# Refining a minibinder against an Immunity protein 40 domain

The starting design was a minibinder of 71 residues, with two helices lying across a largely helical face of its target, an Immunity protein 40 domain-containing protein from Ktedonobacterales. All structures and binding effects described here came from computation, not measurement.

Target sequence: MKFESLLERYHFDKYVLDVCIATIEQGGVTSKLDTHQFLSPIDAWAIPKYPDKTVILPPNADLKQALISFITCNEAYLLYSDCWLGTWIEPETHNCYLDIISLCFCLDEAVQRARALSLSAQRKIVALYDFKRGEAIYL

Starting design: DARREWLEDQMQKVYDEHKDFIDDILKRLQKIKSGGKYSDPDEIKELKELRDKRYAEVEAMFERLKAELKQ

The predicted pose of the binder on its target:
């Protein structure tokens, strides 16, 4: 149906634009693909749950196109109840990370889980994101 | 019928104009990002205000057209 297809496309385009603006303005954002809702600052830490799926973009890359491709390629993972779409611009390099992340509510557990995931993945997790402080914690 | 087709055509036009707006905002945003450490935070604030105003206008038009379609 043309009406509902247009409405779905509108809402997706709106979500992508909002993620792009927030990523550049705030240095990153965490959001839920199925509801398009942004995660407010909470006392939690972000862990890249599937580090081998992480995409790292140079500063001059087309963020919109990369974000759409990342969502399309990882839709099934991003729709898991414990998975979120994460964007982050690393301050020193200005590289933009696109991640499938999960939340942990205890720093010690977040560190342990990140290290365990690094043992089973090709790519080591080098940082956690602290939502309350709005900054990365390097491991 | 002709009324339904006309309403769906109006929705398509609203969507197409919104796509053009999004593309323009993203081009402006990329230029701000390319400005480096001297980026003007007031420019991003202006883009967000334009975005919010446009979203409200488009969503009001969609809601009106959606309601007319169900009559």
């Amino acid at each position: 149906m043309k009406f509902e297809s247009l409405l779905e496309r509108y809402h997706f385009d709106k979500y992508v634009l909002d993620v792009c603006i927030a990523t550049i303005e705030q240095g990153g954002v965490t959001s839920k693909l199925d509801t398009h809702q942004f995660l407010s600052p909470i006392d939690a830490w972000a862990i890249p749950k599937y580090p081998d799926k992480t995409v790292i973009l140079p500063p001059n890359a087309d963020l919109k196109q990369a974000l759409i491709s990342f969502i399309t390629c990882n839709e099934a993972y991003l729709l898991y109840s414990d998975c979120w779409l994460g964007t982050w611009i690393e301050p020193e390099t200005h590289n933009c990370y696109l991640d499938i992340i999960s939340l942990c509510f205890c720093l010690d557990e977040a560190v342990q889980r990140a290290r365990a995931l690094s043992l089973s993945a090709q790519r080591k997790i080098v940082a956690l994101y602290d939502f309350k402080r709005g900054e990365a914690i390097y491991l | 019928d002709a009324r339904r087709e006309w309403l769906e055509d109006q929705m398509q036009k609203v969507y197409d104009e919104h796509k053009d707006f999004i593309d323009d905002i993203l081009k402006r945003l990329q230029k701000i990002k390319s400005g480096g450490k001297y980026s003007d935070p007031d420019e991003i604030k202006e883009l967000k205000e334009l975005r919010d105003k446009r979203y409200a206008e488009v969503e009001a038009m969609f809601e009106r057209l959606k309601a007319e379609l169900k009559q």

Below, target residues are always marked as such, and all other residues belong to the binder. At one end of the interface, M11, K66 and L69 gathered around target F3, while Y15, H18, V58, E59 and F62 surrounded target Y10. Farther along helix 1, I22, I25, L26 and L29 covered a hydrophobic strip formed by target L17, C20, I21 and I24.

Salt bridges bordered this surface. In helix 1, K19 paired with target D13 and D23 with target K64. In helix 2, K48 paired with target E25, R51 with target D18 and E59 with target K14.

Each mutant was made from the best design so far, called the current lead, and compared with it.

## I44M+R51A+V58F

The I44M+R51A+V58F mutant was predicted to bind far less tightly than the starting design. M44 kept the contact with target E25 and also reached target I24. However, alanine at 51 could neither pair with target D18 nor cover target L17, as arginine had. The bulkier F58 only grazed target Y10, and E59 stopped resting against that ring. Either loss could have contributed.

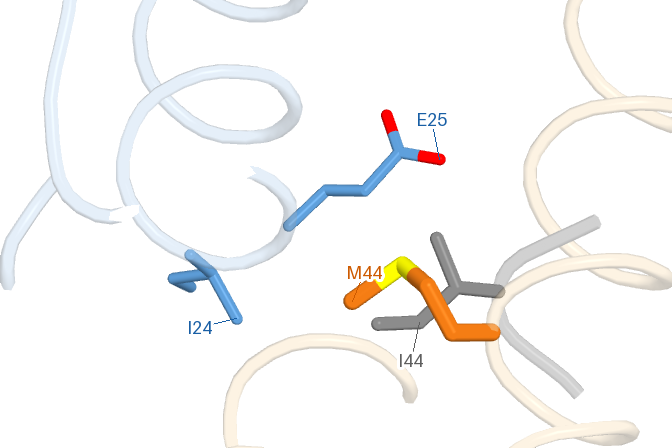
I44M beside target I24 and E25, with the old side chain in gray, the new one in orange and target residues in blue. Here and below, any dashes link polar atoms that lie close in one sampled model; the text goes by what most predictions agree on, which may be fewer bonds.

## I44S+R51F

When I44S+R51F was applied, predicted binding weakened sharply. The model could not place the binder reliably, so no new contacts could be read. In chemical terms, serine offered little to replace I44 against target E25, and phenylalanine had no charge to offer target D18.

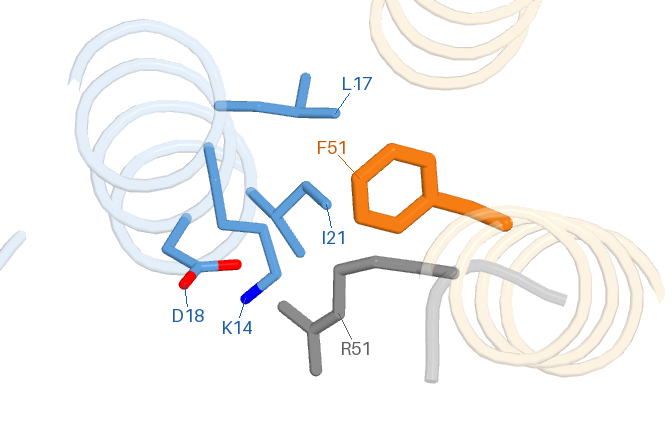
R51F with target K14, L17, D18 and I21.

## D23N+E59S+L69V

From what the model said, D23N+E59S+L69V likely diminished binding. N23 traded the salt bridge to target K64 for a hydrogen bond. S59 still hydrogen-bonded to target Y10, but no longer lay against its ring or paired with target K14. V69 stayed on target F3. The loss of charge pairing was a plausible cause, though no edit was tested alone.

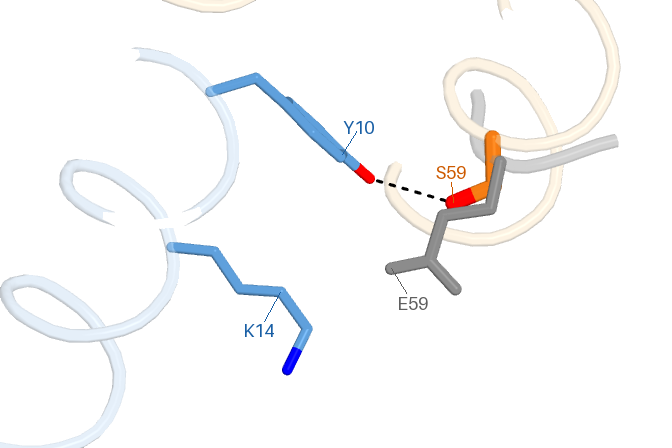
E59S with target Y10 and K14.

## R4W

The computed verdict on R4W was reduced binding. R4, near the start of helix 1, had only brushed target M1, whereas tryptophan settled against it. The contacts did not explain the decline, but they showed that added contact with a chain terminus need not pay.

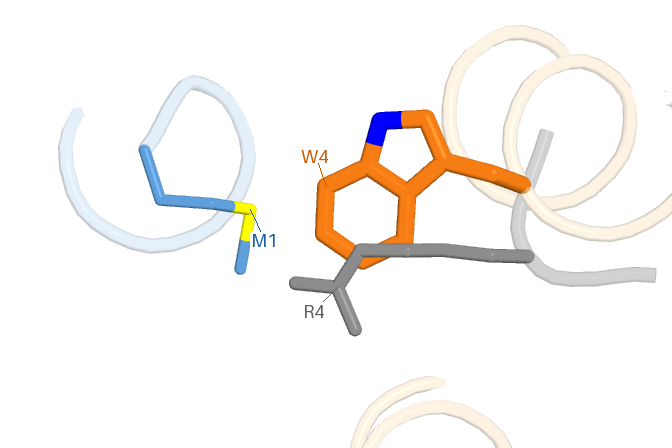
R4W beside target M1.

## E8Q+L29Q

The E8Q+L29Q mutant was expected to bind much more weakly than the current lead. E8 had made only a glancing contact with target K2, and Q8 made no lasting one. L29 had nestled among target C20, I21 and I24. Glutamine gained a hydrogen bond to the backbone of target C20 but lost target I21. Placing a polar amide in this hydrophobic patch seemed the likelier source of the damage.

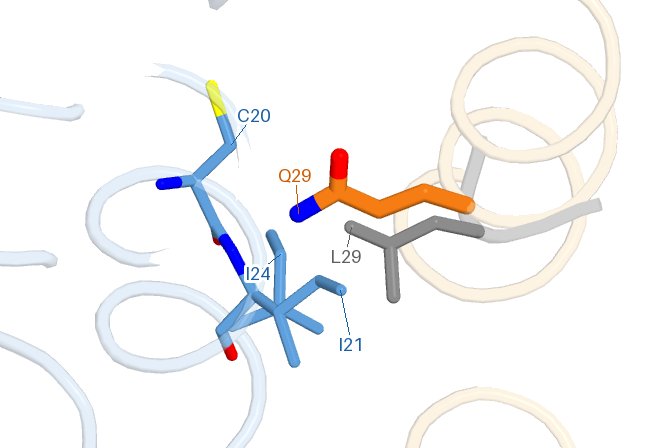
L29Q among target C20, I21 and I24.

## D23N+R51E

With D23N+R51E applied, modelled binding fell steeply. N23 again made a hydrogen bond to target K64 in place of a salt bridge. E51 found a new partner in target K14, but brought a negative charge close to target D18, where arginine had supplied a positive one. Y55 also lost its hydrogen bonds to target D18 and the target K14 backbone. Charge repulsion may have unsettled this stretch of helix 2.

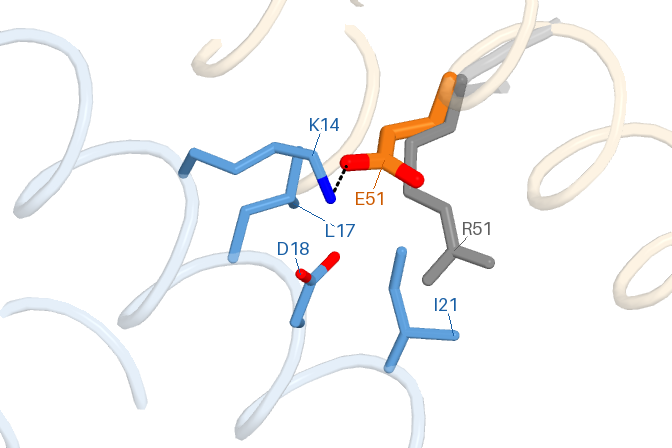
R51E with target K14, L17, D18 and I21.

## R51S

According to the model, R51S likely diminished binding by a wide margin. The short serine lost the salt bridge to target D18 and merely skimmed target L17 and I21. Neighbors suffered too, as Y55 lost its hydrogen bond to target D18 and E59 its salt bridge to target K14.

This single edit isolated position 51. Arginine apparently did two jobs there, covering hydrophobic surface with its long stem and meeting an aspartate with its charged tip.

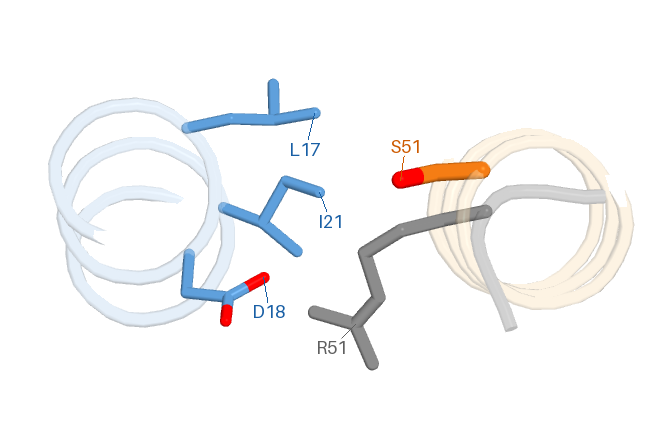
R51S with target L17, D18 and I21.

## I22L+V58A+F62L

The predicted verdict on I22L+V58A+F62L was weaker binding. L22 touched target D13 and L17 just as isoleucine had, and A58 still reached target Y10. L62 kept target Y10 but lost target L7, which M11 now contacted. Smaller side chains at 58 and 62 may have left the area around target Y10 less well filled, although the edits could not be separated.

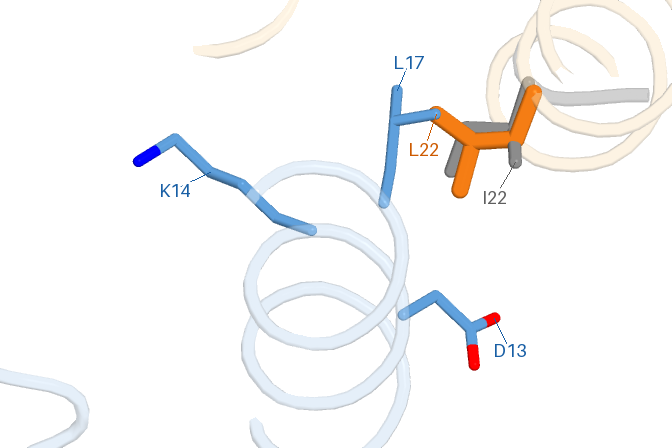
I22L with target D13, K14 and L17.

## L26V+K48R+R51Y

The L26V+K48R+R51Y mutant was predicted to hold the target far less tightly than the current lead. R48 preserved the contacts of lysine, including the salt bridge to target E25. Y51 covered target L17 and I21 and hydrogen-bonded to target D18, but without a positive charge. V26 retained target K64 while losing target L17 and C20. Both the missing charge and the thinner cover of the hydrophobic strip were plausible costs.

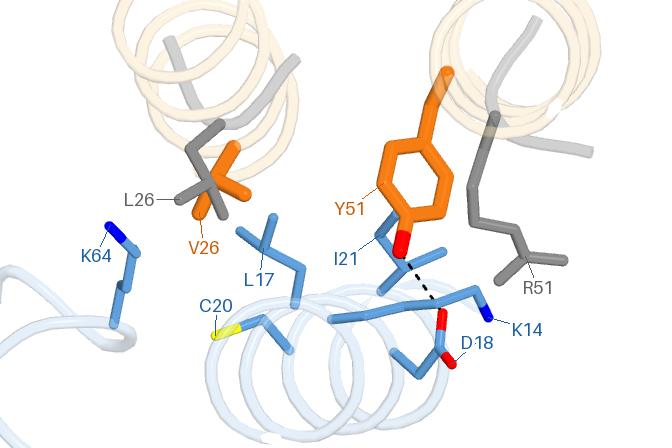
R51Y and L26V with target K14, L17, D18, C20, I21 and K64.

## L29R+R51S+Y55K

When L29R+R51S+Y55K was applied, expected binding dropped drastically, and the model found no trustworthy arrangement of the complex. R51S had already been very costly alone, so this mutant said little about the charges introduced at 29 and 55.

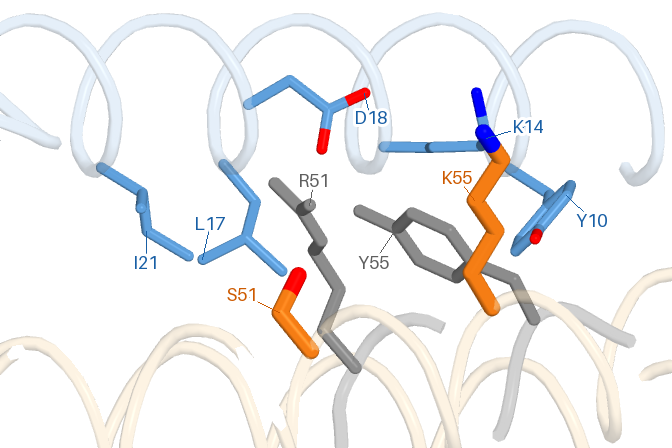
Y55K and R51S with target Y10, K14, L17, D18 and I21.

## I25V+L29R+K33L

By the model's account, I25V+L29R+K33L likely diminished binding greatly. V25 slipped to the fringe of target L17. R29 kept target I24 but gave up target C20 and I21. L33 lost both the contact with target I24 and the hydrogen bond to the target P59 backbone. As with glutamine, a polar residue at 29 accompanied a large decline, suggesting that the site preferred a hydrophobic one.

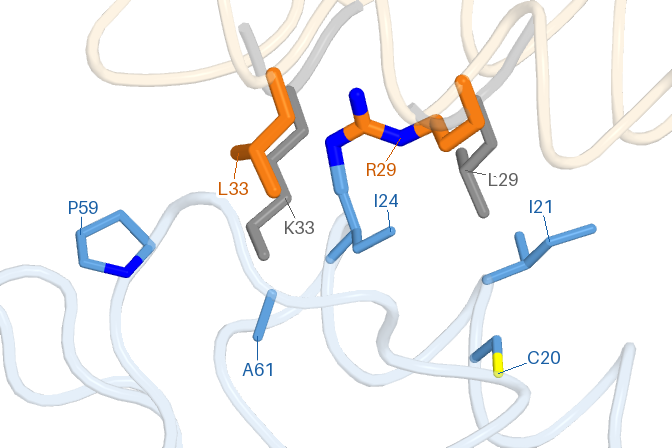
L29R and K33L with target C20, I21, I24, P59 and A61.

## Y55N

The computed verdict on Y55N was improved binding, and this mutant became the current lead. Tyrosine had lain against target K14 and D18, hydrogen-bonding to the backbone of the first and to the second. Asparagine kept only the contact with target K14, and E59 lost its salt bridge to that lysine.

These losses did not explain the gain. The large ring may have been awkward to accommodate, but that remained a guess.

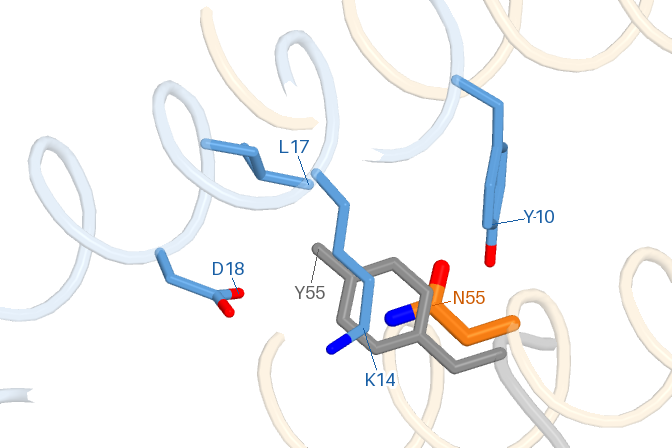
Y55N with target Y10, K14, L17 and D18.

## I22L+L47I

The I22L+L47I mutant was predicted to bind more tightly than the current lead, and both edits were carried forward with Y55N. L22 kept the contacts with target D13 and L17. I47 reached target I21, whereas L47 had made no consistent contact. Elsewhere, Q30 formed hydrogen bonds to the backbone of target A61 and L63, while D23 lost its salt bridge to target K64.

The binder may have settled more favorably against the strip and the adjoining target loop. Neither edit could be credited alone.

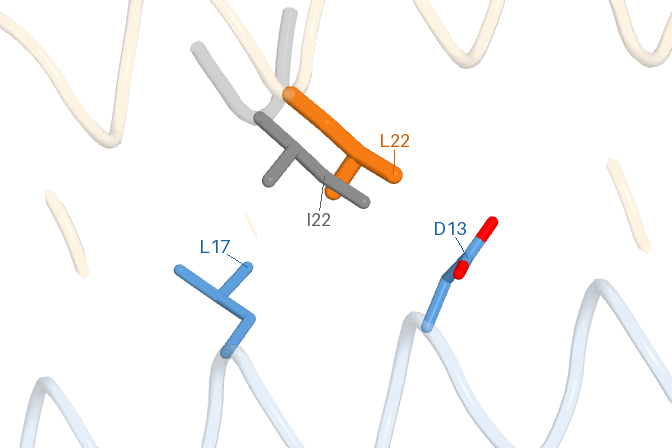
I22L beside target D13 and L17.

## K19H+Q30M

With K19H+Q30M applied, modelled binding weakened. H19 lost the salt bridge to target D13, though it also eased the closeness of like charges between K19 and target K64. Methionine could not reproduce the hydrogen bonds of Q30 and only hovered near target N60 through L63. Exposed backbone suits a polar partner, so either edit could have accounted for the decline.

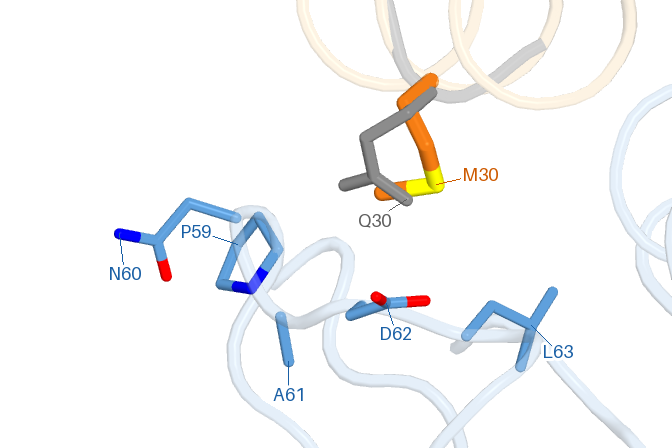
Q30M alongside target P59, N60, A61, D62 and L63.

## K66Q

From what the model said, K66Q likely had little effect on binding, and the lead was retained. Glutamine rested against target F3 as lysine had, and E59 regained its salt bridge to target K14. The contact at 66 probably relied on the side chain's hydrocarbon stem more than its charge.

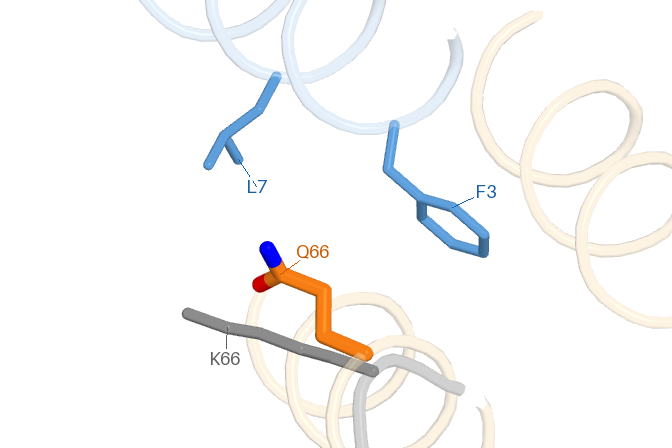
K66Q with target F3 and L7.

## K33L

The predicted verdict on K33L was essentially unchanged binding, so the edit was not kept. Leucine gave up the hydrogen bond to the target P59 backbone, but stayed on target I24 and added target L63, perhaps an even trade. This pointed to I25V or L29R as the trouble in the earlier triple mutant, although that one had been built on a different lead.

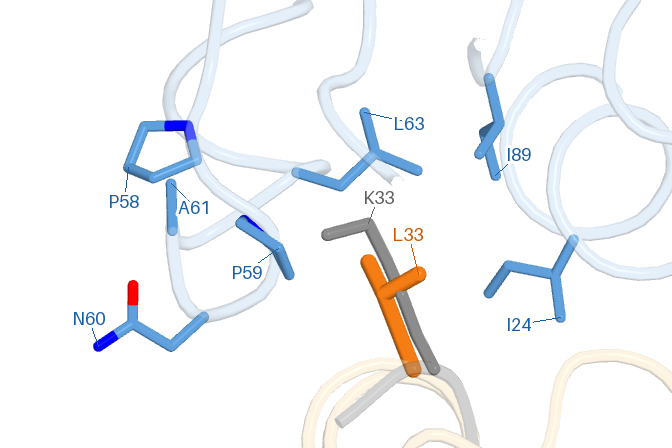
K33L with target I24, P58, P59, N60, A61, L63 and I89.

## L26F+S34N+I44L

The L26F+S34N+I44L mutant was expected to bind more tightly than the current lead, and it took over. F26 kept target L17, C20 and K64 and extended to target V16. N34 rested against target N60, which serine had only brushed. L44 stayed on target E25, while L22 lost touch with target L17.

Fuller cover of the strip by phenylalanine would fit the opposite result in the mutant carrying L26V, but neither substitution was tested alone.

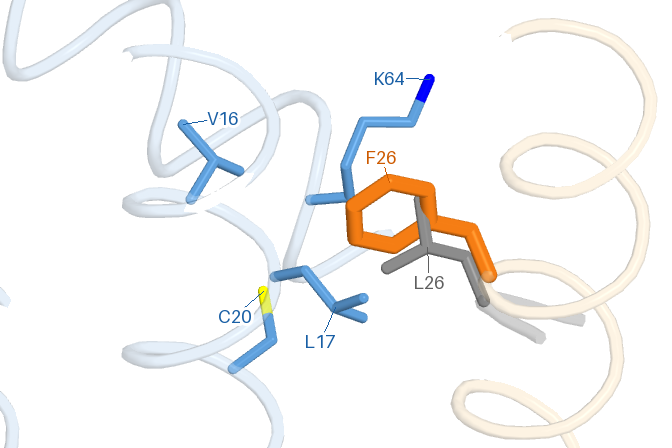
L26F with target V16, L17, C20 and K64.

## The final design

The best design overall carried I22L+L26F+S34N+I44L+L47I+Y55N. It was predicted to bind far better than the starting design, with a confidently modelled interface. In that model, N55 hydrogen-bonded to target Y10, and I47 was no longer among the steady contacts.

Final design: DARREWLEDQMQKVYDEHKDFLDDIFKRLQKIKNGGKYSDPDELKEIKELRDKRNAEVEAMFERLKAELKQ

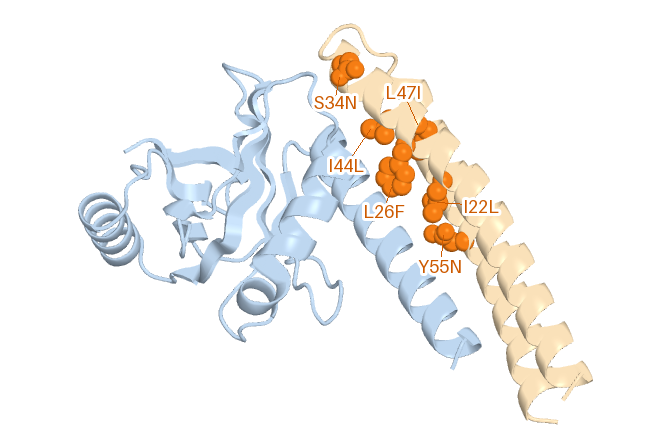
The final complex, with the target in pale blue, the binder in pale orange and the side chains that differ from the start as orange spheres.

## What this target wants from a binder

The predictions most clearly favored arginine at 51, pairing with target D18 and covering target L17 and I21. Every mutant that replaced it fared far worse, whether the substitute was small, aromatic or acidic.

Along the strip from target V16 to I24, they favored substantial hydrophobic side chains, with isoleucine at 25, phenylalanine at 26 and leucine at 29. Around target Y10, the best design kept Y15, V58, E59 and F62. At the edges, it kept K19 for target D13, K48 for target E25 and Q30 for the target loop backbone. Most of this evidence came from combined edits or unchanged residues, so it was less firm.

Asparagine was favored over tyrosine at 55, while leucine at 33 and glutamine at 66 were tolerated. The predictions argued against removing R51, putting polar groups at 29, shrinking side chains over the hydrophobic strip and adding tryptophan at 4 to reach the target's terminus.